User: My target is an ArnR1-like winged helix-turn-helix domain-containing protein: MSGYIKERGENLNLKGRLKKRRSRAEIIVDILLAAMEEAKKTQIVYKANLNFRRVKKYLPYLEEKGLIVNTGSEYKTTEKGKQFLRVYQRMDEQLK

My starting design is a nanobody: QVQLVESGGGLVQPGGSLRLSCAASGFEFRFYRMNWVRQPPGKGLEWVSGINALGERTTYADSVEGRFTIIRDNDKKMVYLQMTSLKTEDTAVYYCAKDGRDSSLKGRVEYDHEGQGTQVTVSS

Here is the predicted structure of the unmutated complex.
Amino acid sequence: MSGYIKERGENLNLKGRLKKRRSRAEIIVDILLAAMEEAKKTQIVYKANLNFRRVKKYLPYLEEKGLIVNTGSEYKTTEKGKQFLRVYQRMDEQLK
Amino acid sequence: QVQLVESGGGLVQPGGSLRLSCAASGFEFRFYRMNWVRQPPGKGLEWVSGINALGERTTYADSVEGRFTIIRDNDKKMVYLQMTSLKTEDTAVYYCAKDGRDSSLKGRVEYDHEGQGTQVTVSS
């Protein structure tokens, strides 16, 4: 079973806060997290909040960089992809 | 696959303390933001607290800030919620929740799995 709830201040009241769009790096991180335990392309679209046009661009790029691997009908984040995730998480915490 | 097992709930008087535990398995725990959410009687789910993957940043709902502390242990794959100064309004089933896609976007919880929960009842 899956779903979501809002953390305080998550969604935007127009006058006070604007919901940020994701950077390219943030989208990559969400894809790598979605494929951590293997995932079909449709599952990555759903879990990473993407569309098929965007996923068709990102998946080949991530494969070329060795961050994700195609195992037939599914994708899995590689060890290099996990290293990318940890580096991003540490850098993101330092810049906040 | 993903399993989250909550424990440590119970019956306590107002002003009391409890510590909730969540044992996680079946996923790469150390890479995911974790949250506590609760469901008061007859109401929907309410976010309580969150902790980032590194365990270095914590967030709390206004209603519990200053009274509750979220902690994680990545080696043991555990999340804890230390609750103090409990109020009758804290009565709820408490669930540990794994964030699924949003580690880089603070302030949003998308749970893709939860356990059976643990009951906390605060009553005089």
């Amino acid at each position: 079973m899956s779903g979501y709830i809002k953390e305080r201040g998550e969604n935007l009241n127009l006058k006070g806060r604007l919901k940020k769009r994701r950077s390219r790096a943030e989208i990559i991180v969400d894809i790598l997290l979605a494929a951590m335990e293997e995932a079909k392309k449709t599952q990555i679209v759903y879990k990473a909040n993407l569309n098929f046009r965007r996923v068709k661009k990102y998946l080949p790029y991530l494969e070329e960089k060795g961050l994700i691997v195609n195992t037939g009908s599914e994708y899995k984040t590689t060890e290099k992809g996990k290293q990318f995730l940890r580096v991003y998480q540490r850098m993101d915490e330092q810049l906040k | 696959q993903v399993q989250l097992v909550e424990s440590g709930g119970g019956l306590v008087q107002p002003g009391g303390s409890l510590r909730l535990s969540c044992a996680a398995s079946g996923f790469e725990f150390r890479f995911y933001r974790m949250n506590w959410v609760r469901q008061p009687p007859g109401k929907g789910l309410e976010w309580v607290s969150g902790i980032n993957a590194l365990g270095e940043r914590t967030t709390y709902a206004d209603s519990v800030e200053g009274r509750f502390t979220i902690i994680r242990d990545n080696d043991k794959k555990m999340v804890y919620l230390q609750m103090t100064s409990l109020k009758t309004e804290d009565t709820a089933v408490y669930y540990c929740a794994k964030d699924g896609r949003d580690s880089s976007l603070k302030g949003r919880v998308e749970y893709d799995h939860e356990g059976q929960g643990t009951q906390v009842t605060v009553s005089s």

How does it sit?

Expert: Every structure and binding outcome here is computed, not measured. Numbering runs sequentially along each chain, without an antibody scheme.

The binder's F31, Y32 and L54 rest against a helical surface that includes target L33, L85, R86 and E93. Binder G107, V109 and Y111 pair backbone to backbone with the target's N-terminal stretch. Each design builds on the best so far, the incumbent, and is compared with it.

User: Binder R30 hydrogen-bonds through its backbone to target R86. Does R30→G make a stronger binder?

Expert: Yes, it is predicted to be stronger and becomes the incumbent. G30 only grazes target Q89, so the gain probably comes from removing a positive charge beside R86.

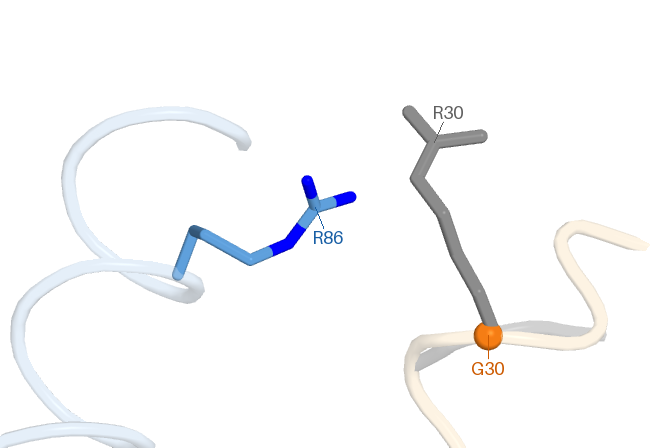
R30→G beside target R86, with the old side chain gray, the new residue orange and the target blue. The close-ups each come from a single predicted structure, whose polar contacts are dashed; the text goes by what most predictions agree on, which may be fewer bonds.

User: Binder Y32 lies against target L33 and M36 and hydrogen-bonds to the L33 backbone. How does Y32→I affect recognition?

Expert: Predicted recognition suffers badly, so Y32 stays. Isoleucine finds no lasting contact and the binder shifts, plausibly for want of tyrosine's reach and hydroxyl.

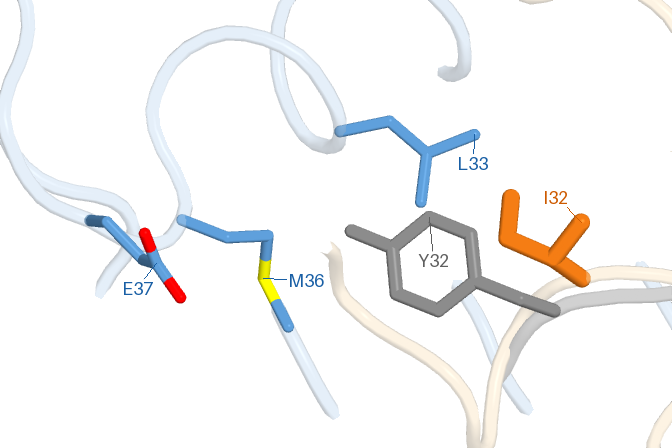
Y32→I near target L33, M36 and E37.

User: Is Y32→K, at that same contact, worth pursuing?

Expert: No, it is expected to bind worse. Lysine also loses hold of the target, and the pose moves. Length alone apparently cannot replace the ring and its hydrogen bond.

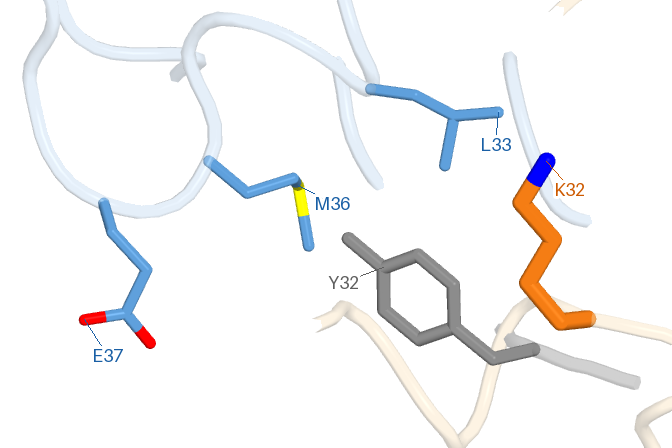
Y32→K near target L33, M36 and E37.

User: Binder Y111 touches target M1, S2, G3 and I5. Would binding suffer with Y111→F?

Expert: No, it is predicted to hold steady, and the incumbent stays. Despite a shift, phenylalanine keeps M1, I5 and a backbone hydrogen bond with G3, suggesting the hydroxyl is dispensable.

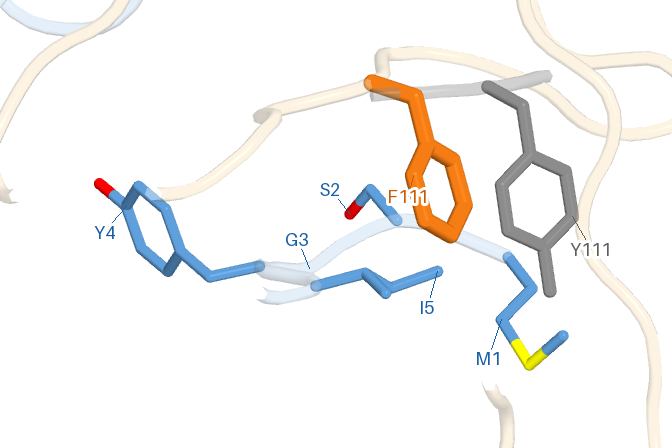
Y111→F beside target M1 through I5.

User: Binder E56 rests against target E93, another negative charge. Does binding survive E56→A intact?

Expert: No, modelled binding weakens sharply. Alanine loses the contact, and the binder moves, breaking its E28 salt bridge to target K82. Glutamate's packing may matter more than the repulsion.

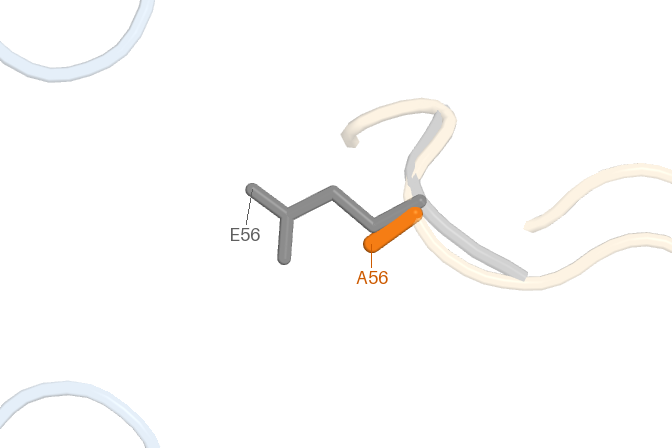
E56→A, with the old binder laid onto the new pose and no target residue near enough to draw.

User: Binder N52 hydrogen-bonds to target E93. Is N52→R bad news?

Expert: It is neither good nor bad in the predictions, so it is not adopted. Arginine forms a salt bridge with target D92 instead, apparently an even trade.

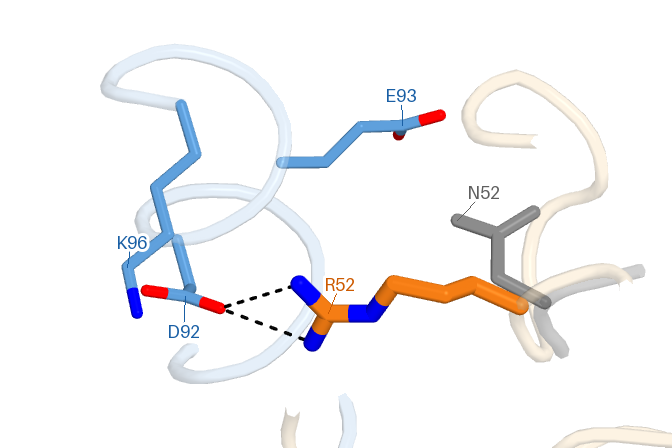
N52→R near target D92, E93 and K96.

User: Binder F31 nestles among target M36, K82, L85 and R86, its backbone bonded to Q89. Is the F31→V design stronger?

Expert: No, it is predicted to be far weaker. The binder cannot be placed reliably, so its contacts are unknown. Valine is probably too small to fill the ring's space.

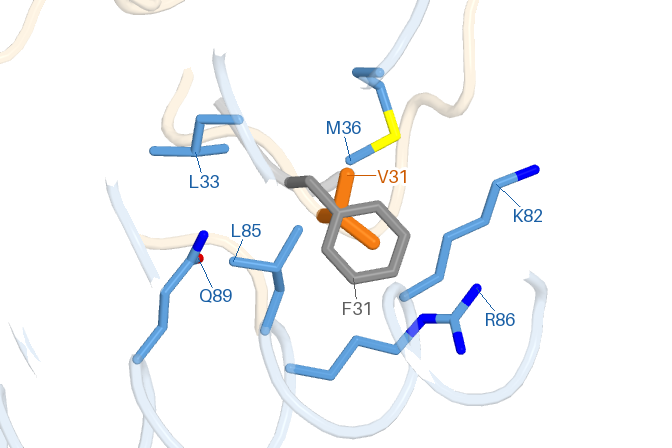
F31→V with target M36, K82, L85 and R86.

User: Binder R101 touches target D30, while F31 occupies its helical site and Y111 lies along the target's N-terminus. How do F31→W, R101→H and Y111→I together affect recognition?

Expert: Computed recognition suffers greatly, and no trustworthy arrangement emerges. Tryptophan might crowd its site, but no single replacement can be blamed.

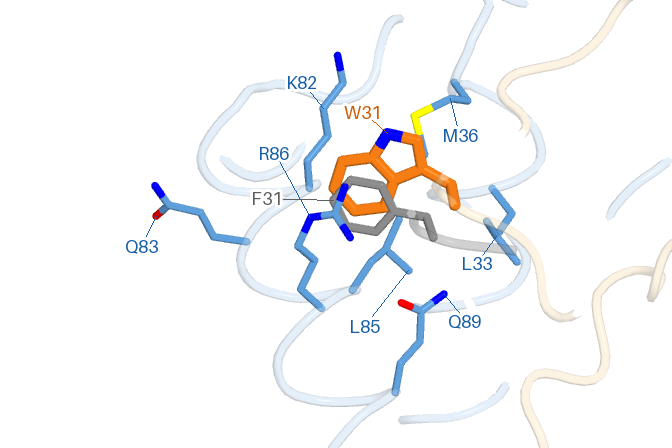
F31→W with target M36, K82, L85 and R86.

User: Binder R33 forms a salt bridge with target E7, while binder S104 and K106 brush target K96 and E7, respectively. Is combining R33→T, S104→P and K106→S worth pursuing?

Expert: No, predicted binding is worse. In the shifted pose, T33 and P104 have no stable partners, and S106 just reaches target R17. The lost salt bridge or a loop stiffened by proline could each contribute.

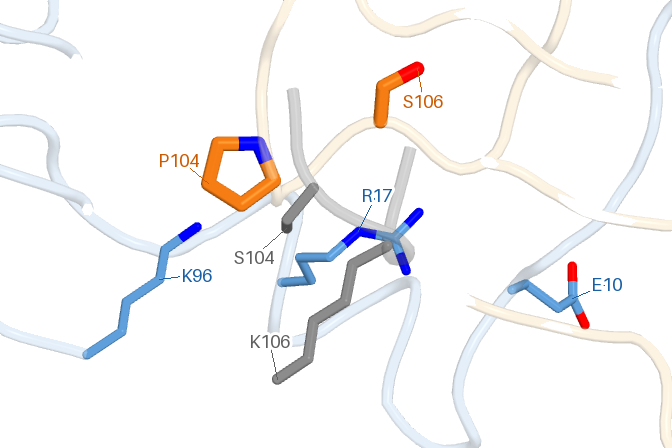
S104→P and K106→S near target E10, R17 and K96.

User: Binder V109 pairs its backbone with that of target I5. Would V109→L hurt binding?

Expert: No, it is expected to hold steady, and the incumbent remains. Leucine leans against I5, perhaps making up for the lost hydrogen bond with hydrophobic contact.

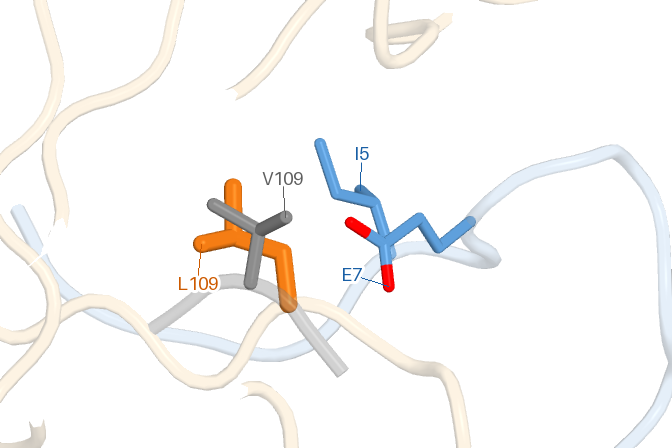
V109→L near target I5 and E7.

User: Binder R101 lies against target D30, near the positive R22. Does binding survive R101→P?

Expert: Yes, and it is predicted to improve, making this the incumbent. The pose adjusts, with proline against target D30, L33, A34 and K47, and binder D102 forming a salt bridge to target R22. A compact, uncharged ring likely suits this partly hydrophobic helical patch while removing the repulsion from R22.

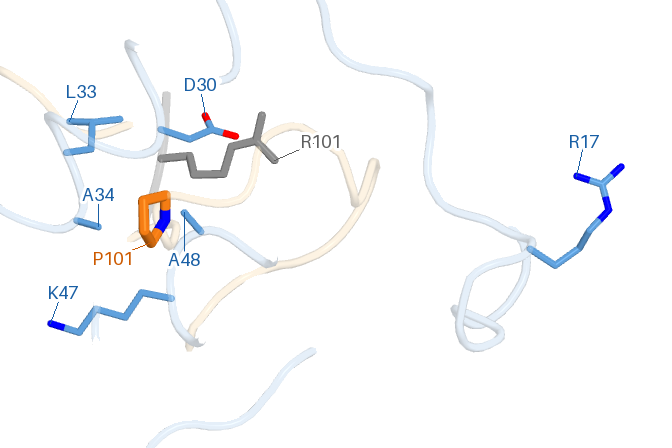
R101→P among target D30, L33, A34 and K47.

User: Binder N52 now bonds to target E93, binder L105 touches target K19, and binder Y111 pairs with target G3. Are N52→S, L105→Y and Y111→F together bad news?

Expert: No, they are good news for predicted binding, and all are carried forward. S52 keeps the E93 bond, Y105 spans target L18 and K19, and F111 holds G3 while touching target I5. The backbones of binder A53 and L54 also gain hydrogen bonds to E93. Smaller serine may let that loop settle closer, though this design cannot apportion credit.

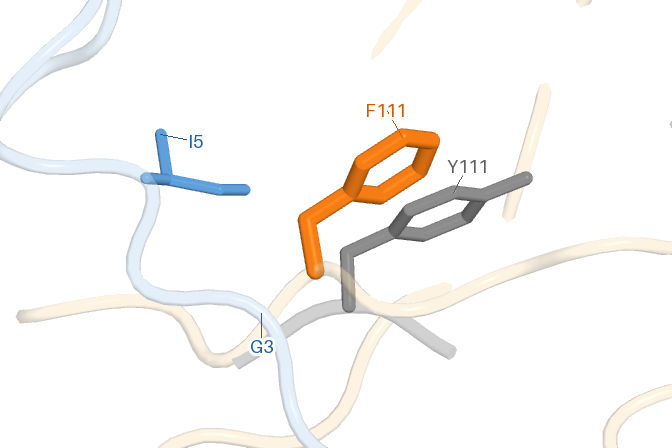
Y111→F beside target G3 and I5.

User: Binder L54 contacts target R86, Q89, R90 and E93. Binder G55 skims E93, and binder F111 meets target G3 and I5. Do L54→V, G55→T and F111→Y make a stronger binder?

Expert: No, a far weaker one is predicted. The binder shifts, with V54 against target V29, L33 and Y88, and T55 faintly touching V29 and D30. Y111 covers target M1 through I5. Since tyrosine and phenylalanine fare alike at 111 in the earlier comparison, the replacements at 54 and 55 are likelier causes.

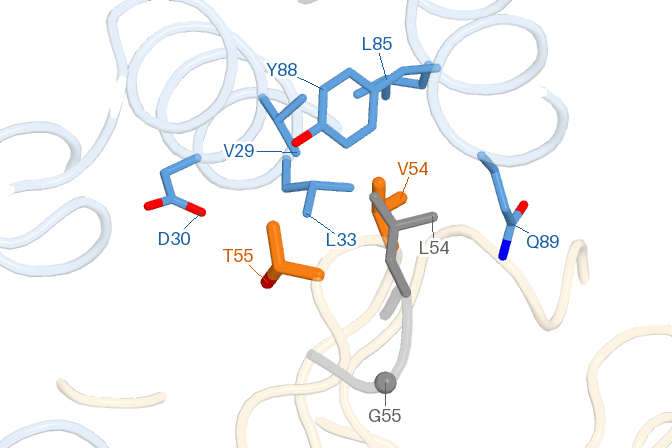
L54→V and G55→T near target V29, D30, L33 and Y88, with the old binder laid onto the new pose.

User: Binder Y105 rests on target L18 and K19. What does Y105→L do to recognition?

Expert: Modelled recognition looks essentially the same, so Y105 stays. Leucine touches target Y4 instead. This suggests tyrosine is not essential to the earlier combined gain and points tentatively to S52, alone or with F111.

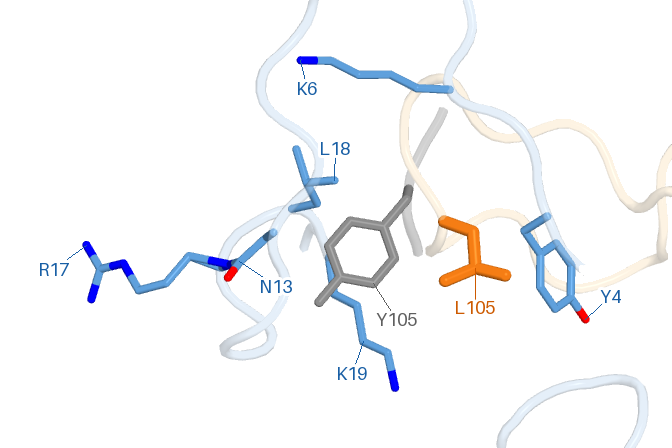
Y105→L near target Y4, L18 and K19.

User: Binder G55 makes only glancing contact with target E93. Is G55→L worth pursuing?

Expert: No, it is expected to bind much worse. Leucine meets target E26, V29 and Y88 in a displaced pose, and binder E28 loses target M36, E37 and K82. As with the threonine design, the loop may need glycine's small size or backbone freedom.

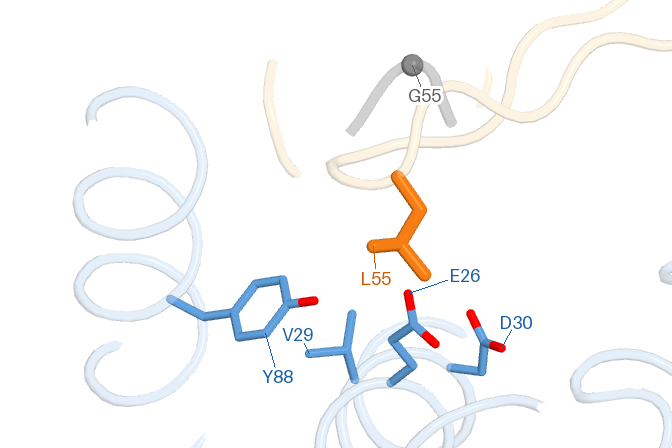
G55→L near target E26, V29, D30 and Y88, with the old binder laid onto the new pose.

User: Binder F31 still sits among target M36, K82, L85 and R86. Would binding suffer with F31→M?

Expert: Yes, predicted binding suffers severely. Methionine keeps most of those contacts but loses M36, and binder G30 and L54 lose contacts with R86. These modest changes only partly explain the drop, though the flat ring may brace the surrounding interface.

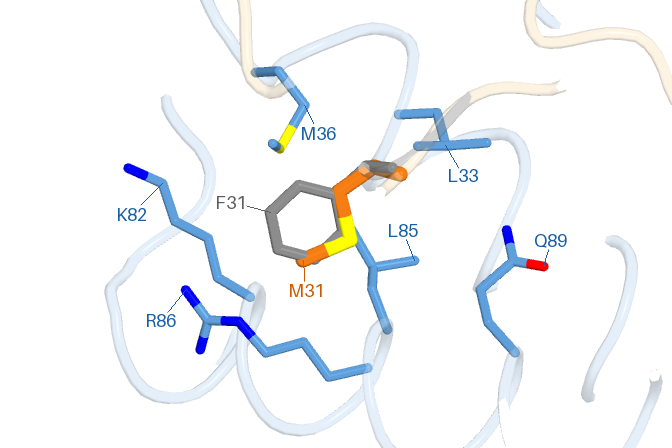
F31→M among target M36, K82, L85 and R86.

User: Which design is best overall, and what does this target want?

Expert: The best carries R30→G, N52→S, R101→P, L105→Y and Y111→F. Its interface is modelled with confidence, and it is predicted to bind far better than the start: QVQLVESGGGLVQPGGSLRLSCAASGFEFGFYRMNWVRQPPGKGLEWVSGISALGERTTYADSVEGRFTIIRDNDKKMVYLQMTSLKTEDTAVYYCAKDGPDSSYKGRVEFDHEGQGTQVTVSS

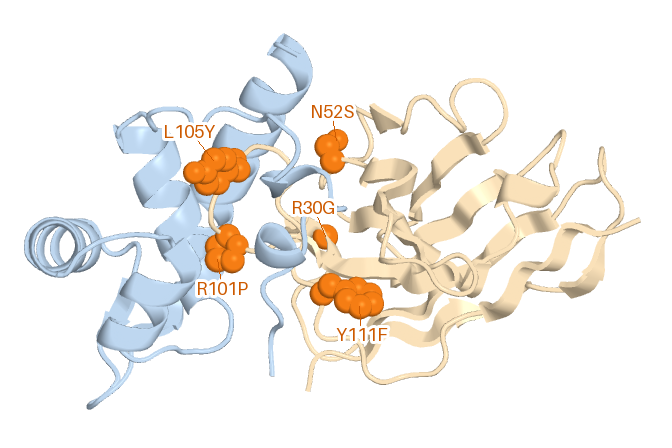
The final complex, with the target pale blue, the binder pale orange and side chains that differ from the start as orange spheres.

The predictions favor aromatic anchors on the target's helices: phenylalanine at binder position 31 and tyrosine at 32. Around target E93, they favor a close-fitting binder loop with S52, L54, G55 and E56, although serine and leucine are not tested alone. Near target R86 and R22, they prefer glycine at binder 30 and proline at 101 to arginine, with binder D102 pairing with R22.

There is more latitude along the target's N-terminal region, where the binder tolerates leucine or tyrosine at 105, valine or leucine at 109, and tyrosine or phenylalanine at 111. The predictions argue against giving up the rings at 31 and 32, adding bulk at 55, or trimming E56 to alanine merely because it sits near a like charge.